Scientist: The target is an Hpt domain-containing protein from Alphaproteobacteria, and the binder is a nanobody, numbered sequentially along its chain.

Target: MTERPDQAGRGKGKKMLTNGRTKRRQASKTEAADPAIFDRAQLHQYTAGNGALERELIGLFLGQFAPIRAQLDAAQSGDDWKFAAHTLKGSARSIGAPKIAALAERLETMGYPGPKRRKQAILSELDRAMAAFAMEAEKVVG

Starting design: DVQLVESGGGLVQPGGSLRLSCAASESISIYDIMAWYRQGPGEQRELVAVIVGDVNTAYADSVKGRFTISRDNAKNMVYLLMSNLRPEDTAVYYCNRIFKKPWGQGTQVTVSS

Folding the sequences together gives this model.
């Protein structure tokens, strides 16, 4: 069985280098140091600049935090955990809260039940990021 | 809907302190984002402080280092400790869950000589 062409140093190396450039771009975007608390440009783009819509969507996002956060605490399965974390991540990305989205992604990736200390540290950071986001968003849309 | 009643306002001199209280009519979740807002004469209402959970807080730049938001969930209370008060802190202060209506009557804080 001599079907190992990837060791020939041809297409796979070149494909990895080509894909590496693409992966490097994606990794650079996802490996940004500390995501912003509030991305005003993202909210503006999402709402097409409609200020009343911005206020409404921010209000809905902030209002949904309490039940989603309680669902994370009360989760009794991987499905419950993933649903809550994934929902928070998606909403945060749309509304312009990339730090919260990154924290939600970390919760989603960690899985259920996850290490207790790490879980509590990420949840504490999430609560802090939410307080900061509420203040920053209110300055802009309130 | 949870009813929220503000109290503790009054007349103080510049540099003085006040502690505002906010009593909720029923239990609020520790994860409800609680906030203090204020509205000065002829001004729009502005957010001055928020708290998530017991200890995760954020403040408007104009009050950082002078105001402290806190909560006591066993008593359904939220507080705002105001120190080193300035005339520009004169306003009606309102407590609410973030972005929620309706507003209570608020409590007047007047900082004047």
């Amino acid at each position: 069985m001599t079907e190992r062409p990837d060791q020939a140093g041809r297409g796979k190396g070149k494909k990895m280098l080509t894909n590496g450039r693409t992966k490097r771009r994606q990794a650079s975007k996802t490996e940004a140091a500390d995501p912003a608390i509030f991305d005003r440009a993202q909210l503006h783009q999402y709402t097409a600049g409609n200020g009343a819509l911005e206020r409404e969507l921010i209000g809905l996002f902030l209002g949904q935090f309490a039940p989603i956060r309680a669902q994370l605490d009360a989760a009794q399965s991987g499905d419950d955990w993933k649903f809550a974390a994934h929902t928070l991540k998606g909403s945060a990305r749309s509304i312009g809260a990339p730090k919260i989205a990154a924290l939600a992604e970390r919760l989603e990736t960690m899985g259920y039940p996850g290490p207790k200390r790490r879980k509590q540290a990420i949840l504490s950071e999430l609560d802090r990021a939410m307080a900061a986001f509420a203040m920053e968003a209110e300055k802009v849309v309130g | 809907d949870v009813q929220l009643v503000e109290s503790g306002g009054g007349l103080v001199q510049p540099g003085g302190s006040l502690r505002l209280s906010c009593a909720a009519s029923e239990s609020i979740s520790i994860y409800d984002i609680m906030a203090w807002y204020r509205q000065g004469p002829g001004e729009q209402r502005e957010l001055v402080a928020v708290i998530v959970g017991d200890v995760n807080t954020a403040y408007a730049d104009s009050v950082k280092g002078r105001f402290t938001i806190s909560r006591d969930n066993a008593k359904n209370m939220v507080y705002l400790l105001m120190s080193n008060l300035r005339p520009e802190d004169t306003a009606v202060y309102y407590c609410n869950r973030i972005f929620k209506k309706p507003w209570g009557q608020g409590t007047q804080v007047t900082v004047s000589s």

How does it sit?

Colleague: Every structure and binding outcome here is predicted, and none is measured. The nanobody lies across target helices. Y31 in CDR1 reaches target R69 and D73, CDR2 covers the stretch from target D127 to M135, framework L47 meets target M135 and E138, and I98 and F99 in CDR3 rest against target L62.

Scientist: Does Y31K+V50L reduce the binder's affinity?

Colleague: Yes, the predicted drop is large. Y31 hydrogen-bonds to target R69 and D73. Lysine forms a salt bridge with D73 but brings a positive charge close to R69, which may repel it. In CDR2, L50 adds target A134 to valine's contacts with A131 and M135. Either replacement could be responsible.

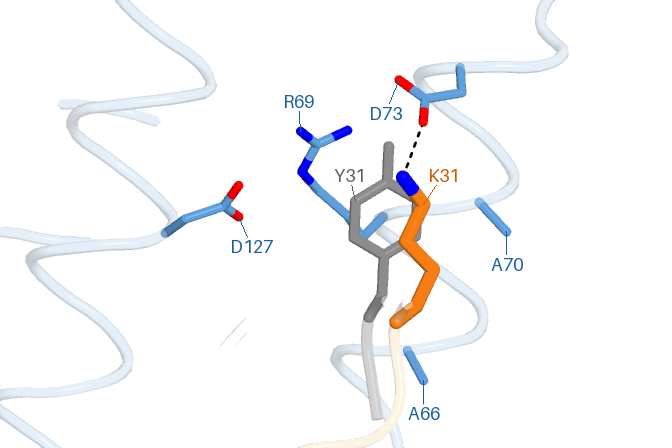
Y31K near target R69 and D73, with the old side chain gray, the new one orange and target residues blue. These views use one predicted model apiece and draw its polar contacts as dashes; a bond that most other predictions lack is treated as absent in the text.

Scientist: Assume V52I is introduced in CDR2. Is binding predicted to drop?

Colleague: Yes, it is. Isoleucine keeps valine's contacts with target F65, M130 and A131 but loses D127. The extra carbon may fit poorly against these helices.

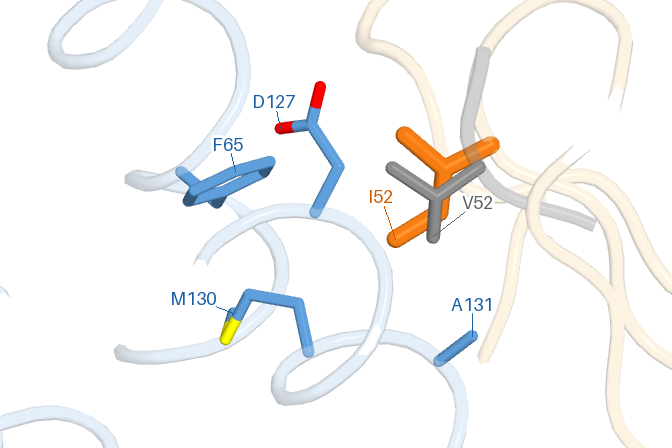
V52I with target F65, D127, M130 and A131.

Scientist: Does binding survive D32L in CDR1 intact?

Colleague: No, it is predicted to weaken sharply. D32 only grazes target A66, yet with leucine the model cannot place the binder reliably. The loop may need a polar or acidic residue here, though the contacts don't show why.

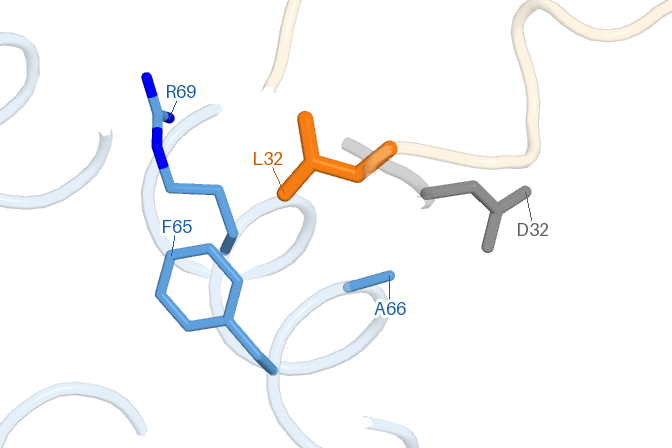
D32L with target F65, A66 and R69.

Scientist: Would Y31I+F99L beat the current lead?

Colleague: Probably not; it is predicted to fall far short. I31 still touches target A66, R69 and A70 but loses D73 and both hydrogen bonds. F99 spans target I58, G59, L62, E138 and V141, whereas leucine keeps only G59. Both ends of the interface thin out, so the blame can't be assigned.

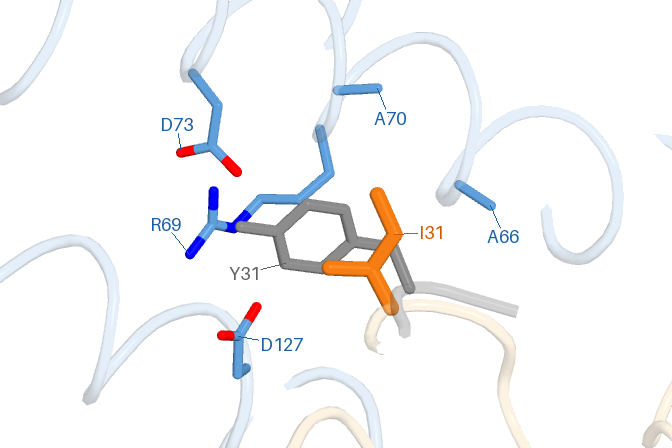
Y31I with target A66, R69, A70 and D73.

Scientist: How would you tag D32E: better, worse or tie?

Colleague: Better, by prediction, and it becomes the current lead. Glutamate skims target A66 just as aspartate does, so contacts don't explain the gain. Set beside leucine, it suggests that an acidic side chain suits this position.

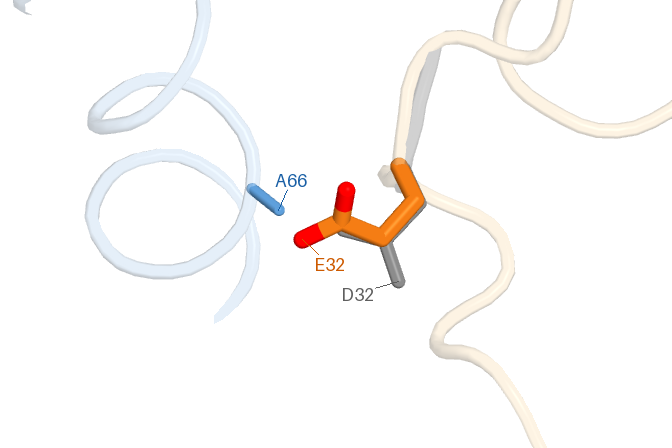
D32E beside target A66.

Scientist: Does I33P+A58V reduce affinity?

Colleague: No, it raises the predicted affinity, and both replacements are carried forward. In CDR1, proline trades isoleucine's contact with target M130 for A134 and may stiffen the loop. In CDR2, valine adds target A132 to alanine's A131 and M135. The binder also resettles: Y31 gains target F65 and D127, and framework Y37 hydrogen-bonds to target E138, while F99 lets go of target L62 and V141. The credit belongs to the pair.

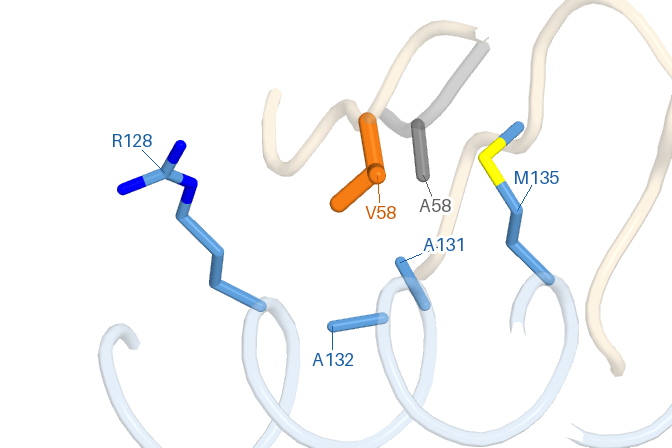
A58V with target A131, A132 and M135.

Scientist: Assume V58P comes next. Is binding predicted to drop?

Colleague: No, it is predicted to stay about level, so valine stays. Proline, also compact and nonpolar, covers the same target A131, A132 and M135. Binder N56 loses its hydrogen bond to target S124 and its contacts with D127 and R128, but binder V55 picks up those last two, perhaps compensating.

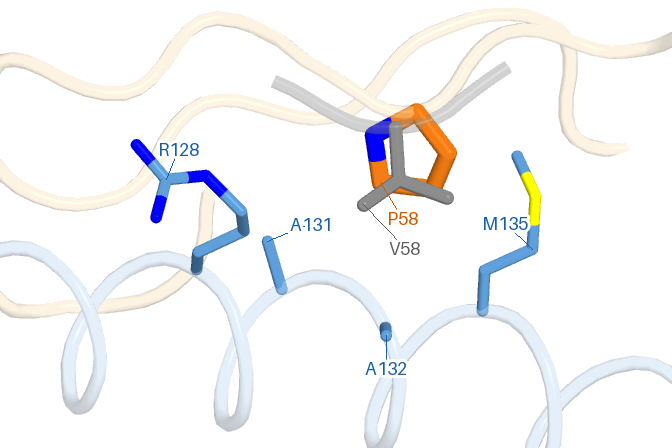
V58P with target A131, A132 and M135.

Scientist: Does binding survive T57Y+I98L intact?

Colleague: No, it weakens greatly in the prediction. The backbone of T57 in CDR2 hydrogen-bonds to target R128, which tyrosine merely brushes. I98 touches target L62, A134 and E138, while leucine keeps only A134. F99 regains target L62, but Y31, V50 and F99 each lose a contact, suggesting a wider shift that either replacement could cause.

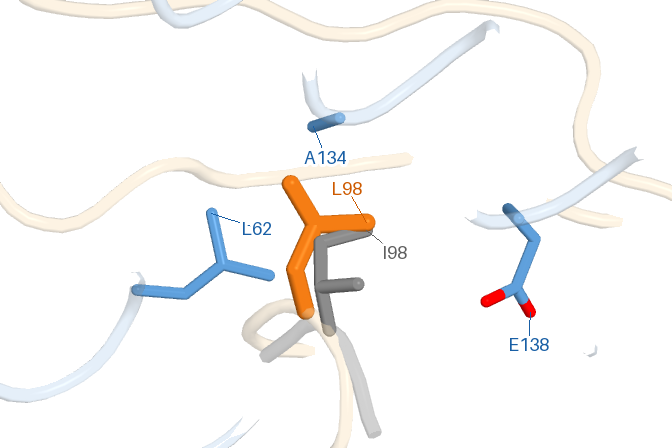
I98L with target L62, A134 and E138.

Scientist: Would T57Q+V58F beat the current lead?

Colleague: Probably not; it is expected to bind far more weakly. Q57 loses the backbone hydrogen bond and only grazes target R128 and A131. F58 meets the same three target residues as valine, so its bulk adds no partners and may crowd the helix. Both variants replacing T57 fare badly, which hints that threonine matters, though neither isolates it.

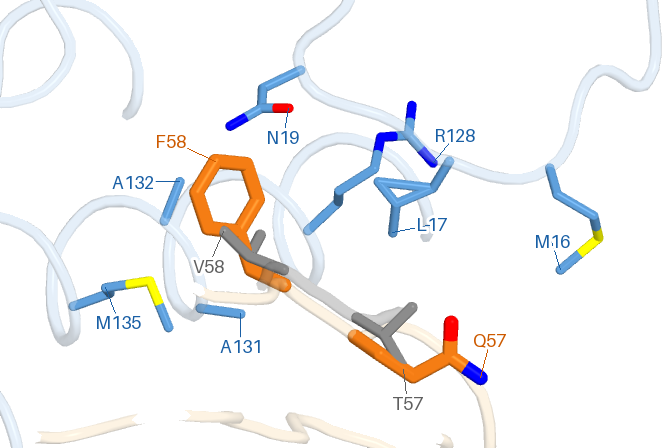
V58F and T57Q with target R128, A131, A132 and M135.

Scientist: Is F99I better, worse or a tie?

Colleague: A predicted tie, so phenylalanine stays. In the current lead it touches target I58, A137, E138 and G142, whereas isoleucine settles on L62 and V141. This largely nonpolar patch seems to accept either hydrophobic shape. I98 loses target E138, and T57's backbone hydrogen bond goes too, so losing that bond alone is unlikely to explain the position 57 results.

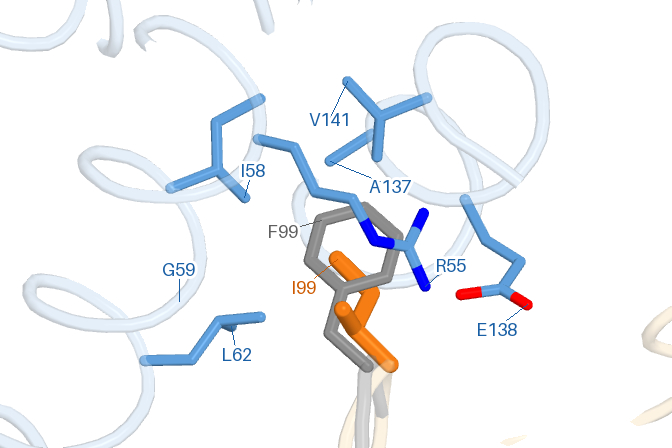
F99I with target I58, L62, A137, E138 and V141.

Scientist: Does Y31F+V50I reduce affinity?

Colleague: No, predicted affinity is about the same, and the current lead stands. F31 gives up both hydrogen bonds and target F65 and D127, but still lies against A66, R69, A70 and D73. I50 adds target A134, F99 gains target L62 and V141, and T57's backbone bond is lost. Compared with lysine and isoleucine at 31, this suggests the ring matters more than the hydroxyl, although the other gains could mask a cost.

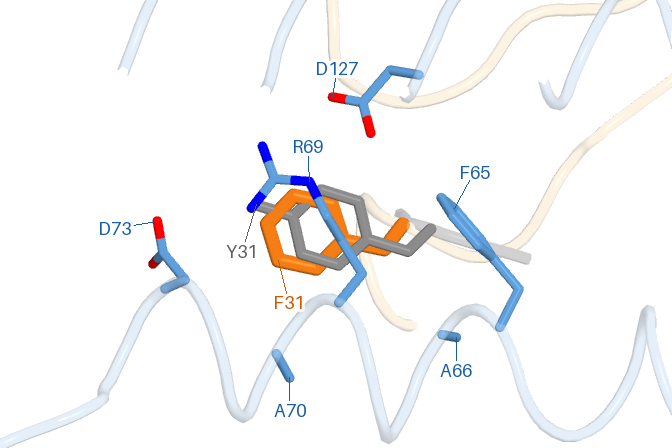
Y31F with target F65, A66, R69, A70, D73 and D127.

Scientist: Assume V55D+I98P is introduced. Is binding predicted to drop?

Colleague: No, it is predicted to rise, making this the current lead. Position 55 in CDR2 has no lasting target contact as either valine or aspartate. P98 keeps only target A134, dropping L62 and E138, while F99 regains L62. Leucine at 98 shows that same pattern in a much poorer variant, so these contacts don't explain the gain. Proline may brace CDR3, or aspartate may suit an exposed site.

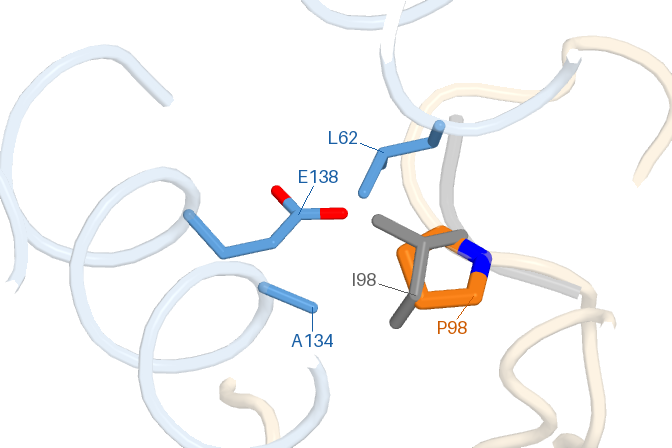
I98P with target L62, A134 and E138.

Scientist: Does binding survive Y59N in CDR2 intact?

Colleague: Yes, essentially intact in the model, and the current lead is unchanged. Both side chains only skim target M135, which binder A60 now contacts. The ring at 59 seems to contribute little.

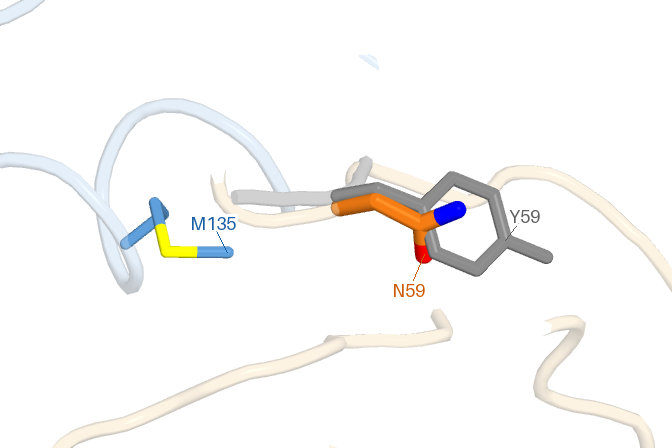
Y59N beside target M135.

Scientist: Would P98N beat the current lead?

Colleague: Probably not; it is predicted to fall short. Asparagine leaves target A134 and only brushes L62, G63 and A66. F99 takes over A134 and V52 gains target F65, but Y31 loses F65 and D127, and V50 loses target M135. A flexible, polar residue may seat the loop less well on this nonpolar surface.

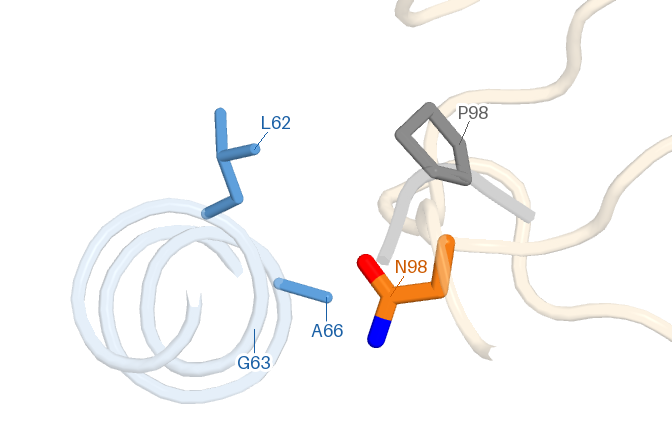
P98N with target L62, G63 and A66, the old binder laid onto the new pose.

Scientist: Which tag fits N56G+V58A: better, worse or tie?

Colleague: Tie, as computed, so neither is kept. Glycine gives up N56's hydrogen bond to target S124 and has only glancing contact with D127 and R128. A58 retains all three of valine's partners. V50 trades target M135 for A134, and V52 gains target F65. As with V58P, the bond to S124 looks dispensable.

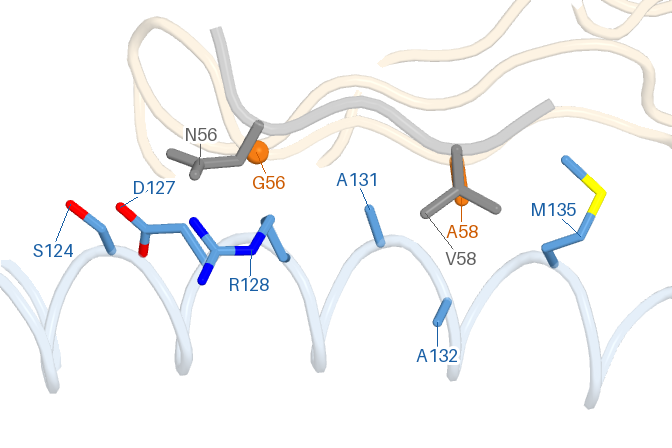
V58A and N56G with target S124, D127, R128, A131, A132 and M135.

Scientist: Does V58I reduce affinity?

Colleague: No, it leaves predicted affinity roughly as is, and valine remains. Isoleucine keeps target A131, A132 and M135 and adds R128, with no evident benefit. Small and medium aliphatic side chains appear to cover this patch about equally well.

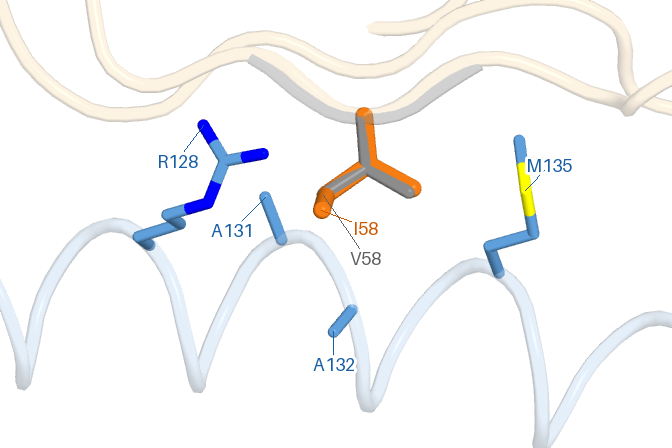
V58I with target R128, A131, A132 and M135.

Scientist: Which design comes out best overall?

Colleague: The one carrying D32E+I33P+V55D+A58V+I98P. It is predicted to bind far better than the starting design, with a confidently modelled interface.

Final design: DVQLVESGGGLVQPGGSLRLSCAASESISIYEPMAWYRQGPGEQRELVAVIVGDDNTVYADSVKGRFTISRDNAKNMVYLLMSNLRPEDTAVYYCNRPFKKPWGQGTQVTVSS

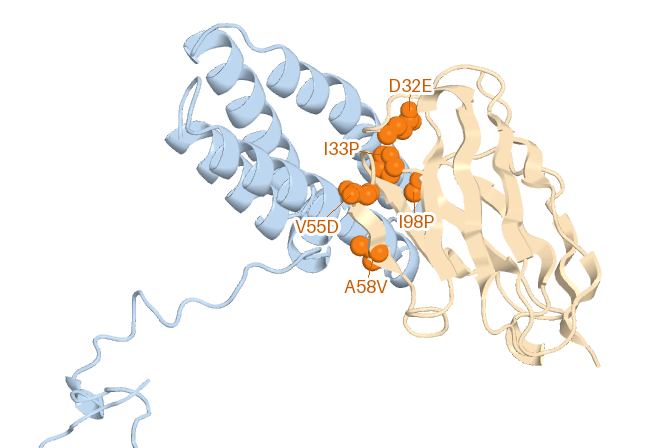
The whole final complex, with the target pale blue, the binder pale orange and the side chains that differ from the start as orange spheres.

Scientist: So what does this target want from a binder?

Colleague: The predictions favor an aromatic ring at binder position 31, lying against target A66, R69, A70 and D73, and a sizeable hydrophobic residue at 99, phenylalanine or isoleucine, near target L62. Between them, compact nonpolar side chains at 50, 52 and 58 cover the target helix from M130 to M135. Framework L47 joins them at M135, and Y37 hydrogen-bonds to target E138. Glutamate is favored at 32 despite its slight contact. Prolines at 33 and 98, both against target A134, belong to improving pairs, and only the one at 98 has separate support. Positions 56 and 59 look permissive.

The predictions argue against leucine at 32, isoleucine at 52 and asparagine at 98. With less certainty, because these replacements come in pairs, they also disfavor losing the ring at 31, replacing T57, leucine at 50, 98 or 99, and phenylalanine at 58.